The target is cytochrome c6 from Synechococcus elongatus, with the sequence: ADLANGAKVFSGNCAACHMGGGNVVMANKTLKKEALEQFGMYSEDAIIYQVQHGKNAMPAFAGRLTDEQIQDVAAYVLDQAAKGWAG

The starting design is a 73-residue minibinder, with the sequence: SPFGWLYNAFMRIKTPFDFKNAMKQVKREFPKMSKKDRRELKKFAKRLAKLPGLNKLQIMFVEVLLGFIDDNQ

Co-folded model of the target and the binder:
């Protein structure tokens, strides 16, 4: 996976709600490692699925992002979660 | 219109920061709304979606807003 491309995809499509690994809509369902683990989302496959299909207020991105972009952003999210969103 | 604050916040959306601030304002106002007001908000959000010339963030904002309203009915 291309983490640099994942960061670009995140900045352009996800940061509106998830800047810094947060969640503006559901403050407790963040992208921090502990929250991802709590909600069964600490896996690449789980994040890819949710980005593809959306959930609740999170829109679906299948059809507006390519499969490669979705794979790269999922990898980016996991990389950042492991680092505590420190950069 | 009772949603002038939302219209103004929505029309200003140009950056992720603007998006975040608009959604924070929605979250502050939504608990104060009656059931009728929430139904009117949903109708208003659908009207925003039909405005011409919306940027990518504005389109996403309406999608997120409609989902938020549905989740908190």
């Amino acid at each position: 996976a291309d983490l640099a491309n994942g960061a670009k995809v995140f900045s352009g499509n996800c940061a509106a709600c998830h800047m810094g690994g947060g969640n503006v809509v559901m403050a407790n369902k963040t992208l921090k490692k502990e929250a991802l683990e709590q909600f069964g989302m600490y896996s690449e496959d789980a994040i890819i699925y949710q980005v593809q299909h959306g959930k609740n207020a999170m829109p679906a991105f299948a059809g507006r992002l390519t499969d490669e972009q979705i794979q790269d952003v999922a990898a980016y999210v996991l990389d950042q979660a492991a680092k505590g969103w420190a950069g | 219109s009772p949603f002038g604050w939302l219209y103004n916040a929505f029309m200003r959306i140009k950056t992720p920061f603007d998006f975040k601030n608009a959604m924070k304002q929605v979250k502050r106002e939504f608990p104060k709304m009656s059931k009728k007001d929430r139904r009117e908000l949903k109708k208003f959000a659908k009207r925003l979606a039909k405005l011409p010339g919306l940027n990518k963030l504005q389109i996403m904002f309406v999608e997120v807003l409609l989902g938020f309203i549905d989740d908190n009915q």

The site on the target combines helical residues, among them Ser11, Gly12, Asn13, Ala15, Ala16 and Cys17, with loop residues from Met19 to Ala27 and from Asn56 to Arg64. The binder meets it with its second and fourth helices. On the second, Pro16 and Phe19 lie against target Ala16, while Lys20, Met23 and Lys27 gather around target Val24. On the fourth, Lys56 reaches target Gly12 and Asn13, Met60 touches target Asn13 and Phe61, and Glu63 and Val64 rest on target Pro59. Binder Glu63 also forms a salt bridge with target Arg64, and binder Asp71 hydrogen-bonds to target Asn56 and Ala57. All structures and outcomes here, however plausible, are computed predictions rather than measurements.

Each variant is built on the current lead, the best design so far, and compared with it. The first changes binder Pro16 to Asn, in the second helix, where the proline rests against target Ala16. The variant ranks higher than the starting design and becomes the current lead. Asn16 keeps the contact with target Ala16, adds one with Ala15 and hydrogen-bonds to the backbone of Ser11, while binder Val64 gains a contact with target Cys17. A side-chain amide can donate a hydrogen bond, which proline cannot, and this probably accounts for the gain.

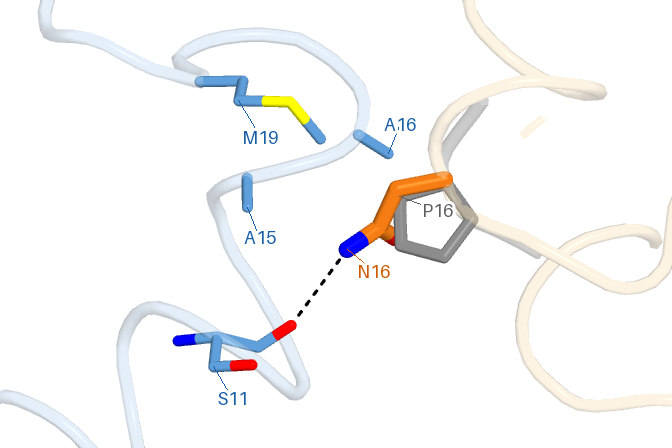
Binder Pro16 to Asn, with the old side chain in gray, the new one in orange, and target Ser11, Ala15, Ala16 and Met19 in blue. In every panel, a dashed line is a polar contact in that particular model; the text counts only contacts that most of the models share.

In the fourth helix, the mutation of binder Lys56 to Asn replaces a side chain that hydrogen-bonds to target Asn13 and to the backbone of Gly12. This variant ranks lower, so lysine stays. The asparagine makes no lasting contact with the target. It is well able to form hydrogen bonds, but it is much shorter than lysine and likely cannot span the gap.

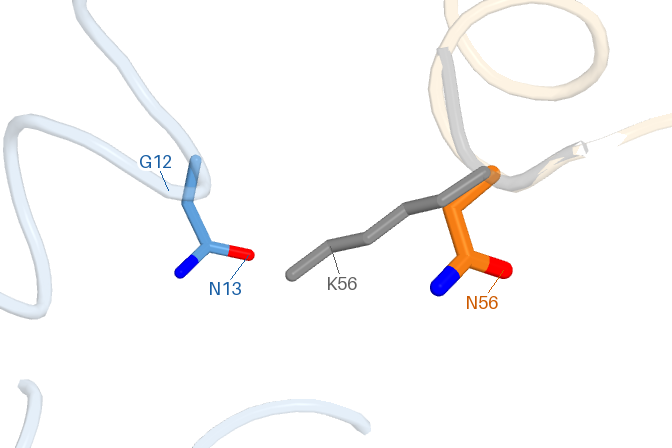
Binder Lys56 to Asn, shown with target Gly12 and Asn13.

Farther along that helix, binder Asp71 lies against target Asn56 and hydrogen-bonds both to it and to the backbone of target Ala57. Changing Asp71 to Glu gives a lower-ranking design, which is set aside. The glutamate preserves the interactions with target Asn56 but loses the bond to Ala57, and binder Val64 parts from target Cys17. Since the charge is the same, the likely cause is geometry: an extra methylene can carry a carboxylate past the spot where it satisfies its partners together.

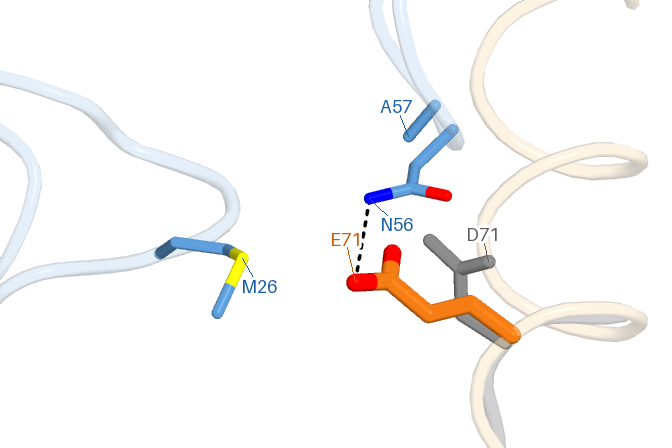
Binder Asp71 to Glu, shown with target Met26, Asn56 and Ala57.

The next variant takes binder Asn16 to Phe. In the current lead, the asparagine bonds to the backbone of target Ser11 and sits against Ala15 and Ala16. The variant ranks far lower, and Asn16 is retained. The ring touches target Ser11, Ala15, Ala16 and Met19, but the backbone hydrogen bond is gone. Elsewhere, binder Met60 gains contact with target Asn13, binder Val64 leaves target Cys17, and binder Asp71 loses its hydrogen bond to target Asn56. These scattered changes suggest that the bulky ring shifts how the binder sits, so touching more of the target need not help.

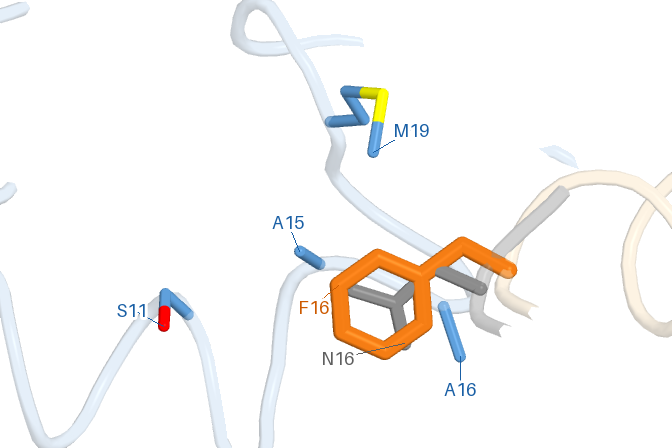
Binder Asn16 to Phe, shown with target Ser11, Ala15, Ala16 and Met19.

Binder Met60, in the fourth helix, leans on target Phe61 in the current lead. With the mutation of Met60 to Asn, the design ranks far lower, and methionine is kept. The prediction yields no reliable placement of this binder on the target, so there are no new contacts to interpret. A reasonable guess is that a short, polar amide is a poor substitute for a nonpolar side chain beside an aromatic ring, where it would have to shed water with little in return.

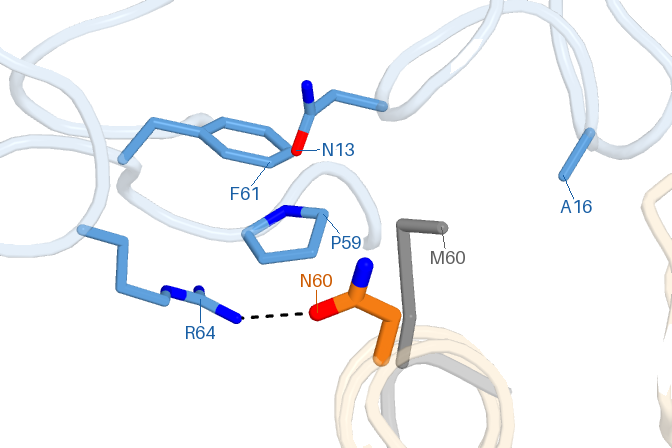
Binder Met60 to Asn, shown with target Asn13, Ala16, Pro59, Phe61 and Arg64.

Another variant changes binder Met60 to Leu, again replacing the side chain that meets target Phe61. It ranks about level with the current lead and is not adopted. Leucine settles against target Pro59 instead, while binder Val64 loses its own contact with Pro59 and binder Lys20 loses contact with target Val24. Taken with the asparagine result, this suggests that nonpolar character matters more at position 60 than exact shape.

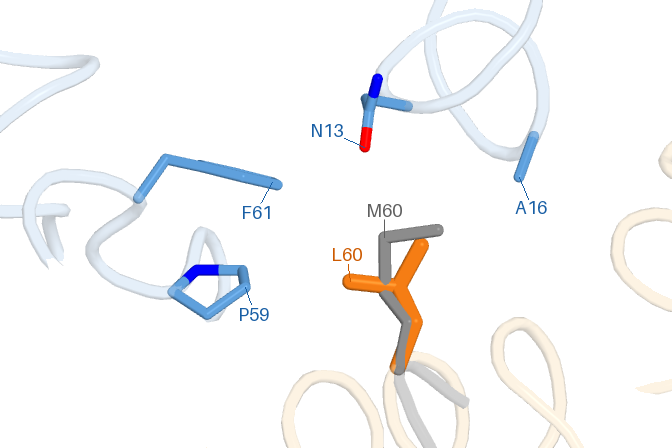
Binder Met60 to Leu, shown with target Asn13, Ala16, Pro59 and Phe61.

Back in the second helix, binder Lys20 to Ala trims a long side chain that lies against target Val24. The result ranks higher, making a new current lead that carries Asn16 and Ala20. The alanine only grazes target Ala16 and Val24, so the contacts do not explain the gain. Alanine favors helix formation, and removing a flexible, charged group from beside a nonpolar patch may also help, but both ideas are conjecture.

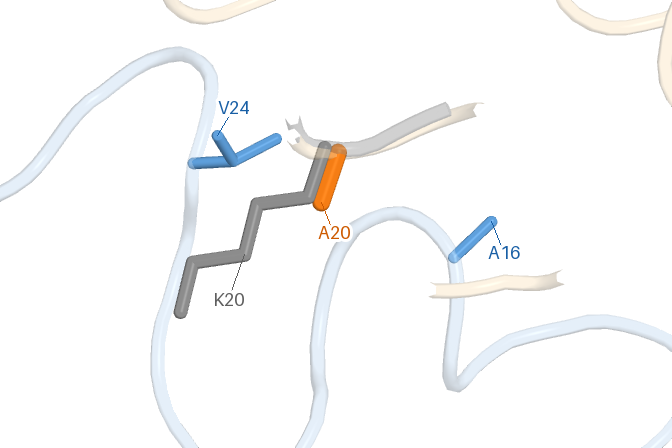
Binder Lys20 to Ala, shown with target Ala16 and Val24.

Binder Arg12 sits in the first helix and has no persistent contact with the target. Mutating Arg12 to Lys leaves the ranking essentially unchanged, and arginine stays. The lysine does not engage the target either. Exchanging one positive side chain for another away from the interface presumably alters little that the target encounters.

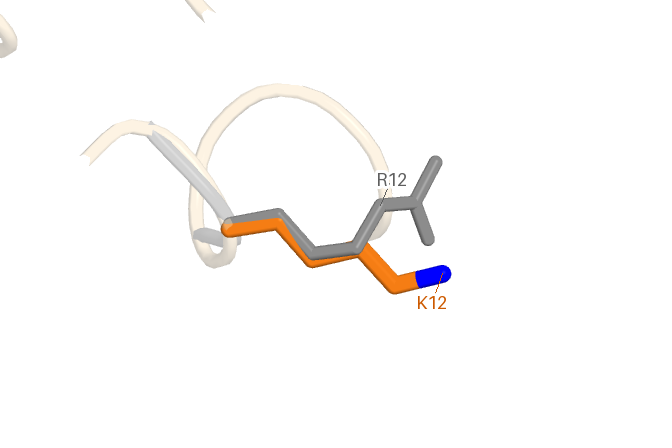
Binder Arg12 to Lys, with no target residue near enough to be drawn.

The mutation of binder Phe17 to Leu, in the second helix, replaces a ring that rests on target Met19. The two designs rank about the same, so the current lead keeps Phe17. Leucine only brushes Met19, but binder Asn16 now touches that residue, and binder Asp71 loses its hydrogen bond to target Asn56. The ring's contact may contribute little, or the gains and losses may offset each other.

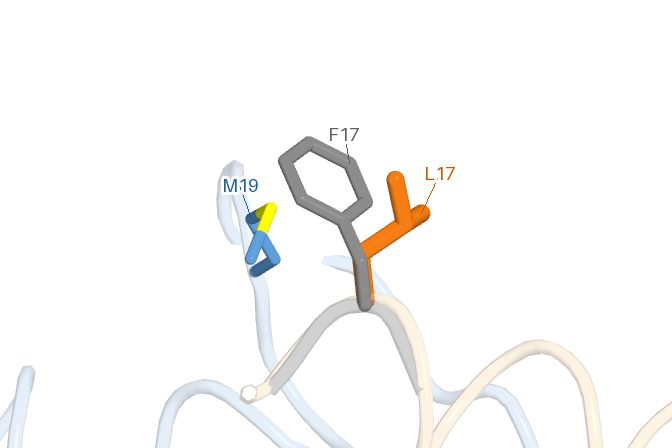
Binder Phe17 to Leu, shown with target Met19.

In the current lead, binder Lys56 hydrogen-bonds to target Asn13. A variant changing Lys56 to Phe ranks lower and is dropped. The ring makes only glancing contact with target Gly12, and it has no polar group to offer Asn13. As with asparagine at this position, the likely cost is giving up a hydrogen bond without gaining useful packing.

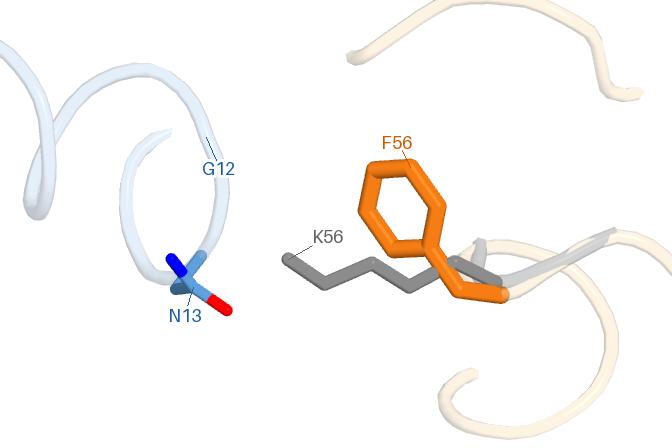
Binder Lys56 to Phe, shown with target Gly12 and Asn13.

Next comes binder Lys56 to Tyr, starting from the same lysine and its hydrogen bond to target Asn13. This variant ranks higher, and Tyr56 joins Asn16 and Ala20 in the current lead. The tyrosine hydrogen-bonds to target Asn13 and also lies against both Asn13 and Arg64. Tyrosine differs from phenylalanine only by its hydroxyl, so that group probably secures the ring in a place where it can pack. The results at position 56 fit a need for both reach and a polar tip: asparagine lacks the first, phenylalanine lacks the second, and tyrosine supplies both with a broader surface than lysine.

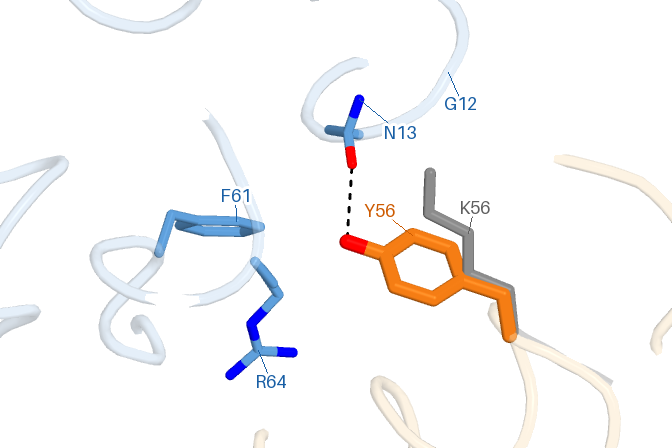
Binder Lys56 to Tyr, shown with target Gly12, Asn13, Phe61 and Arg64.

Binder Met60 to Leu is now tried with Tyr56 one helical turn away. In this setting, the methionine touches target Pro59 and Phe61. The variant ranks roughly alongside the current lead, which keeps Met60. Leucine holds the contact with target Phe61 but not Pro59, and binder Val64 picks up target Cys17. Although its contacts differ from those in the earlier leucine variant, the outcome is the same, supporting the idea that either nonpolar side chain can serve here.

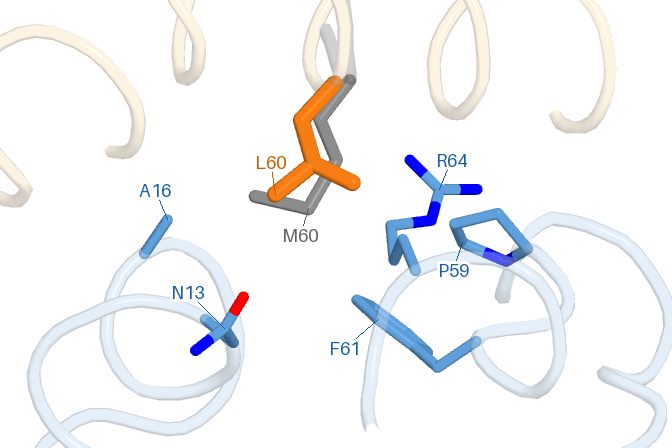
Binder Met60 to Leu, shown with target Asn13, Ala16, Pro59, Phe61 and Arg64.

Changing binder Asn16 to Pro restores the starting residue, in place of an amide that bonds to the backbone of target Ser11 and touches Ala15 and Ala16. The reversion ranks lower, so asparagine remains. Proline still meets target Ala15 and Ala16 but makes no bond to Ser11. In addition, binder Met23 loses target Val25 and binder Tyr56 loses target Arg64, while binder Met60 gains target Asn13. The advantage of asparagine thus persists alongside the later mutations, plausibly through the same hydrogen bond.

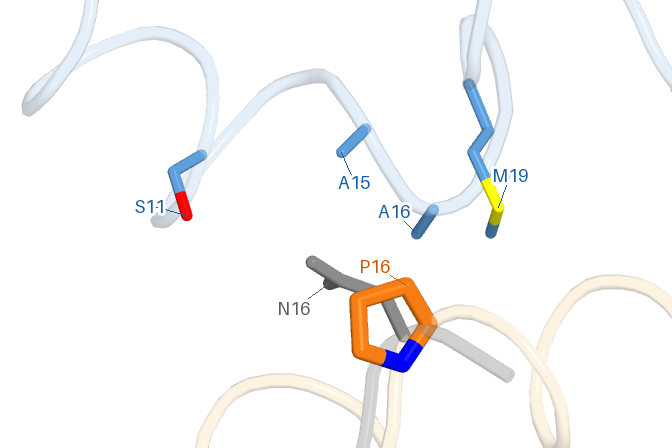
Binder Asn16 to Pro, shown with target Ser11, Ala15, Ala16 and Met19.

Binder Asn16 to Ala puts a methyl group where the asparagine meets target Ser11, Ala15 and Ala16. The design ranks lower and is not carried forward. The new alanine stays against target Ala15 and Ala16 without bonding to Ser11. Binder Met23 again loses target Val25, and binder Asp71 loses its bond to the backbone of target Ala57. Alanine is an informative comparison, because it should do as well as asparagine if the benefit came simply from removing proline's backbone constraints. That it falls short points to the amide itself.

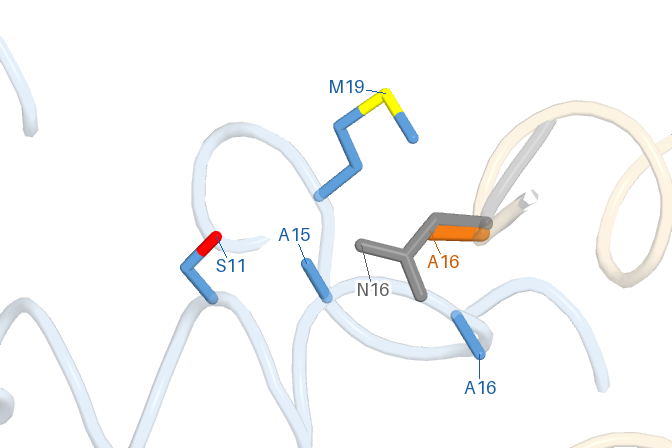
Binder Asn16 to Ala, shown with target Ser11, Ala15, Ala16 and Met19.

Binder Lys27, in the second helix, hydrogen-bonds to the backbone of target Val24 and Val25 and lies along Val25. The mutation of Lys27 to Tyr ranks far lower, leaving the current lead as it is. Tyrosine bonds to the backbone of the same valines and touches both, but its neighbors give way: binder Met23 loses target Val24 and Val25, and binder Lys24 loses target Val24. Meanwhile, binder Asn16 gains a hydrogen bond to the backbone of target Ala16 and a contact with Met19, and binder Met60 reaches target Asn13. The ring may crowd its neighbors off the loop, and a neutral hydroxyl may suit backbone carbonyls less well than lysine's positive charge.

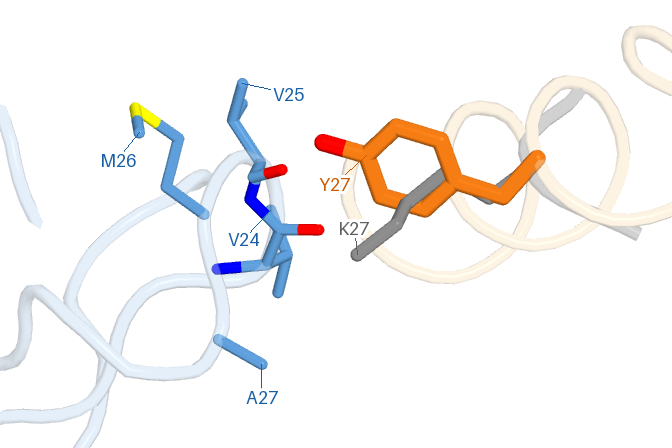
Binder Lys27 to Tyr, shown with target Val24, Val25, Met26 and Ala27.

The best design overall combines Pro16 to Asn, Lys20 to Ala and Lys56 to Tyr. It ranks far higher than the starting design, and its interface is predicted with confidence. Its sequence is: SPFGWLYNAFMRIKTNFDFANAMKQVKREFPKMSKKDRRELKKFAKRLAKLPGLNYLQIMFVEVLLGFIDDNQ

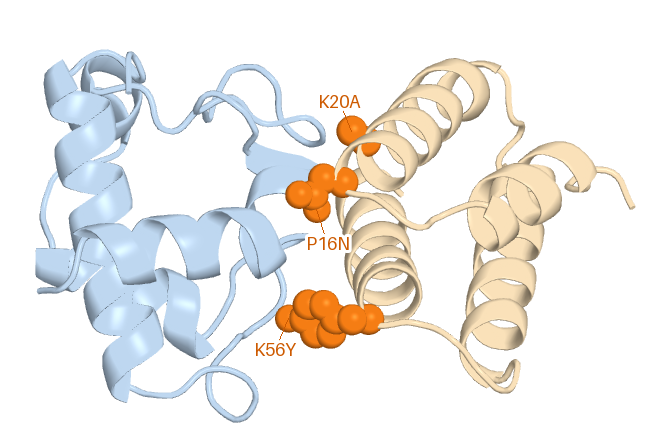
The whole final complex, with the target in pale blue, the binder in pale orange and the side chains that differ from the start as orange spheres.

Against this target, the predictions favor a binder whose helices pair nonpolar packing with well-placed hydrogen bonds. At binder position 16, they prefer a compact amide, Asn, that reaches the backbone of target Ser11. At position 56, they prefer a long side chain with a polar tip, with Tyr the best of those tried, bonding to target Asn13 and lying against Arg64. Position 60 appears to need a nonpolar residue such as Met or Leu beside target Pro59 and Phe61. The target's Val24 and Val25 loop is best served by binder Lys27, with Met23 and Lys24 packed nearby and a small Ala at position 20, while binder Asp71 has the length to engage both target Asn56 and the backbone of Ala57. Binder Phe19 on target Ala16 and Cys17, binder Val64 on target Pro59, and the salt bridge from binder Glu63 to target Arg64 complete the modelled interface, though no variant tests them.

The predictions weigh most heavily against Phe at binder position 16, Tyr at 27 and Asn at 60, which suggests avoiding bulky rings at the first two and short polar groups at the third. They also disfavor side chains that give up the hydrogen bond at position 16 or 56, and the lengthening of Asp71 to Glu.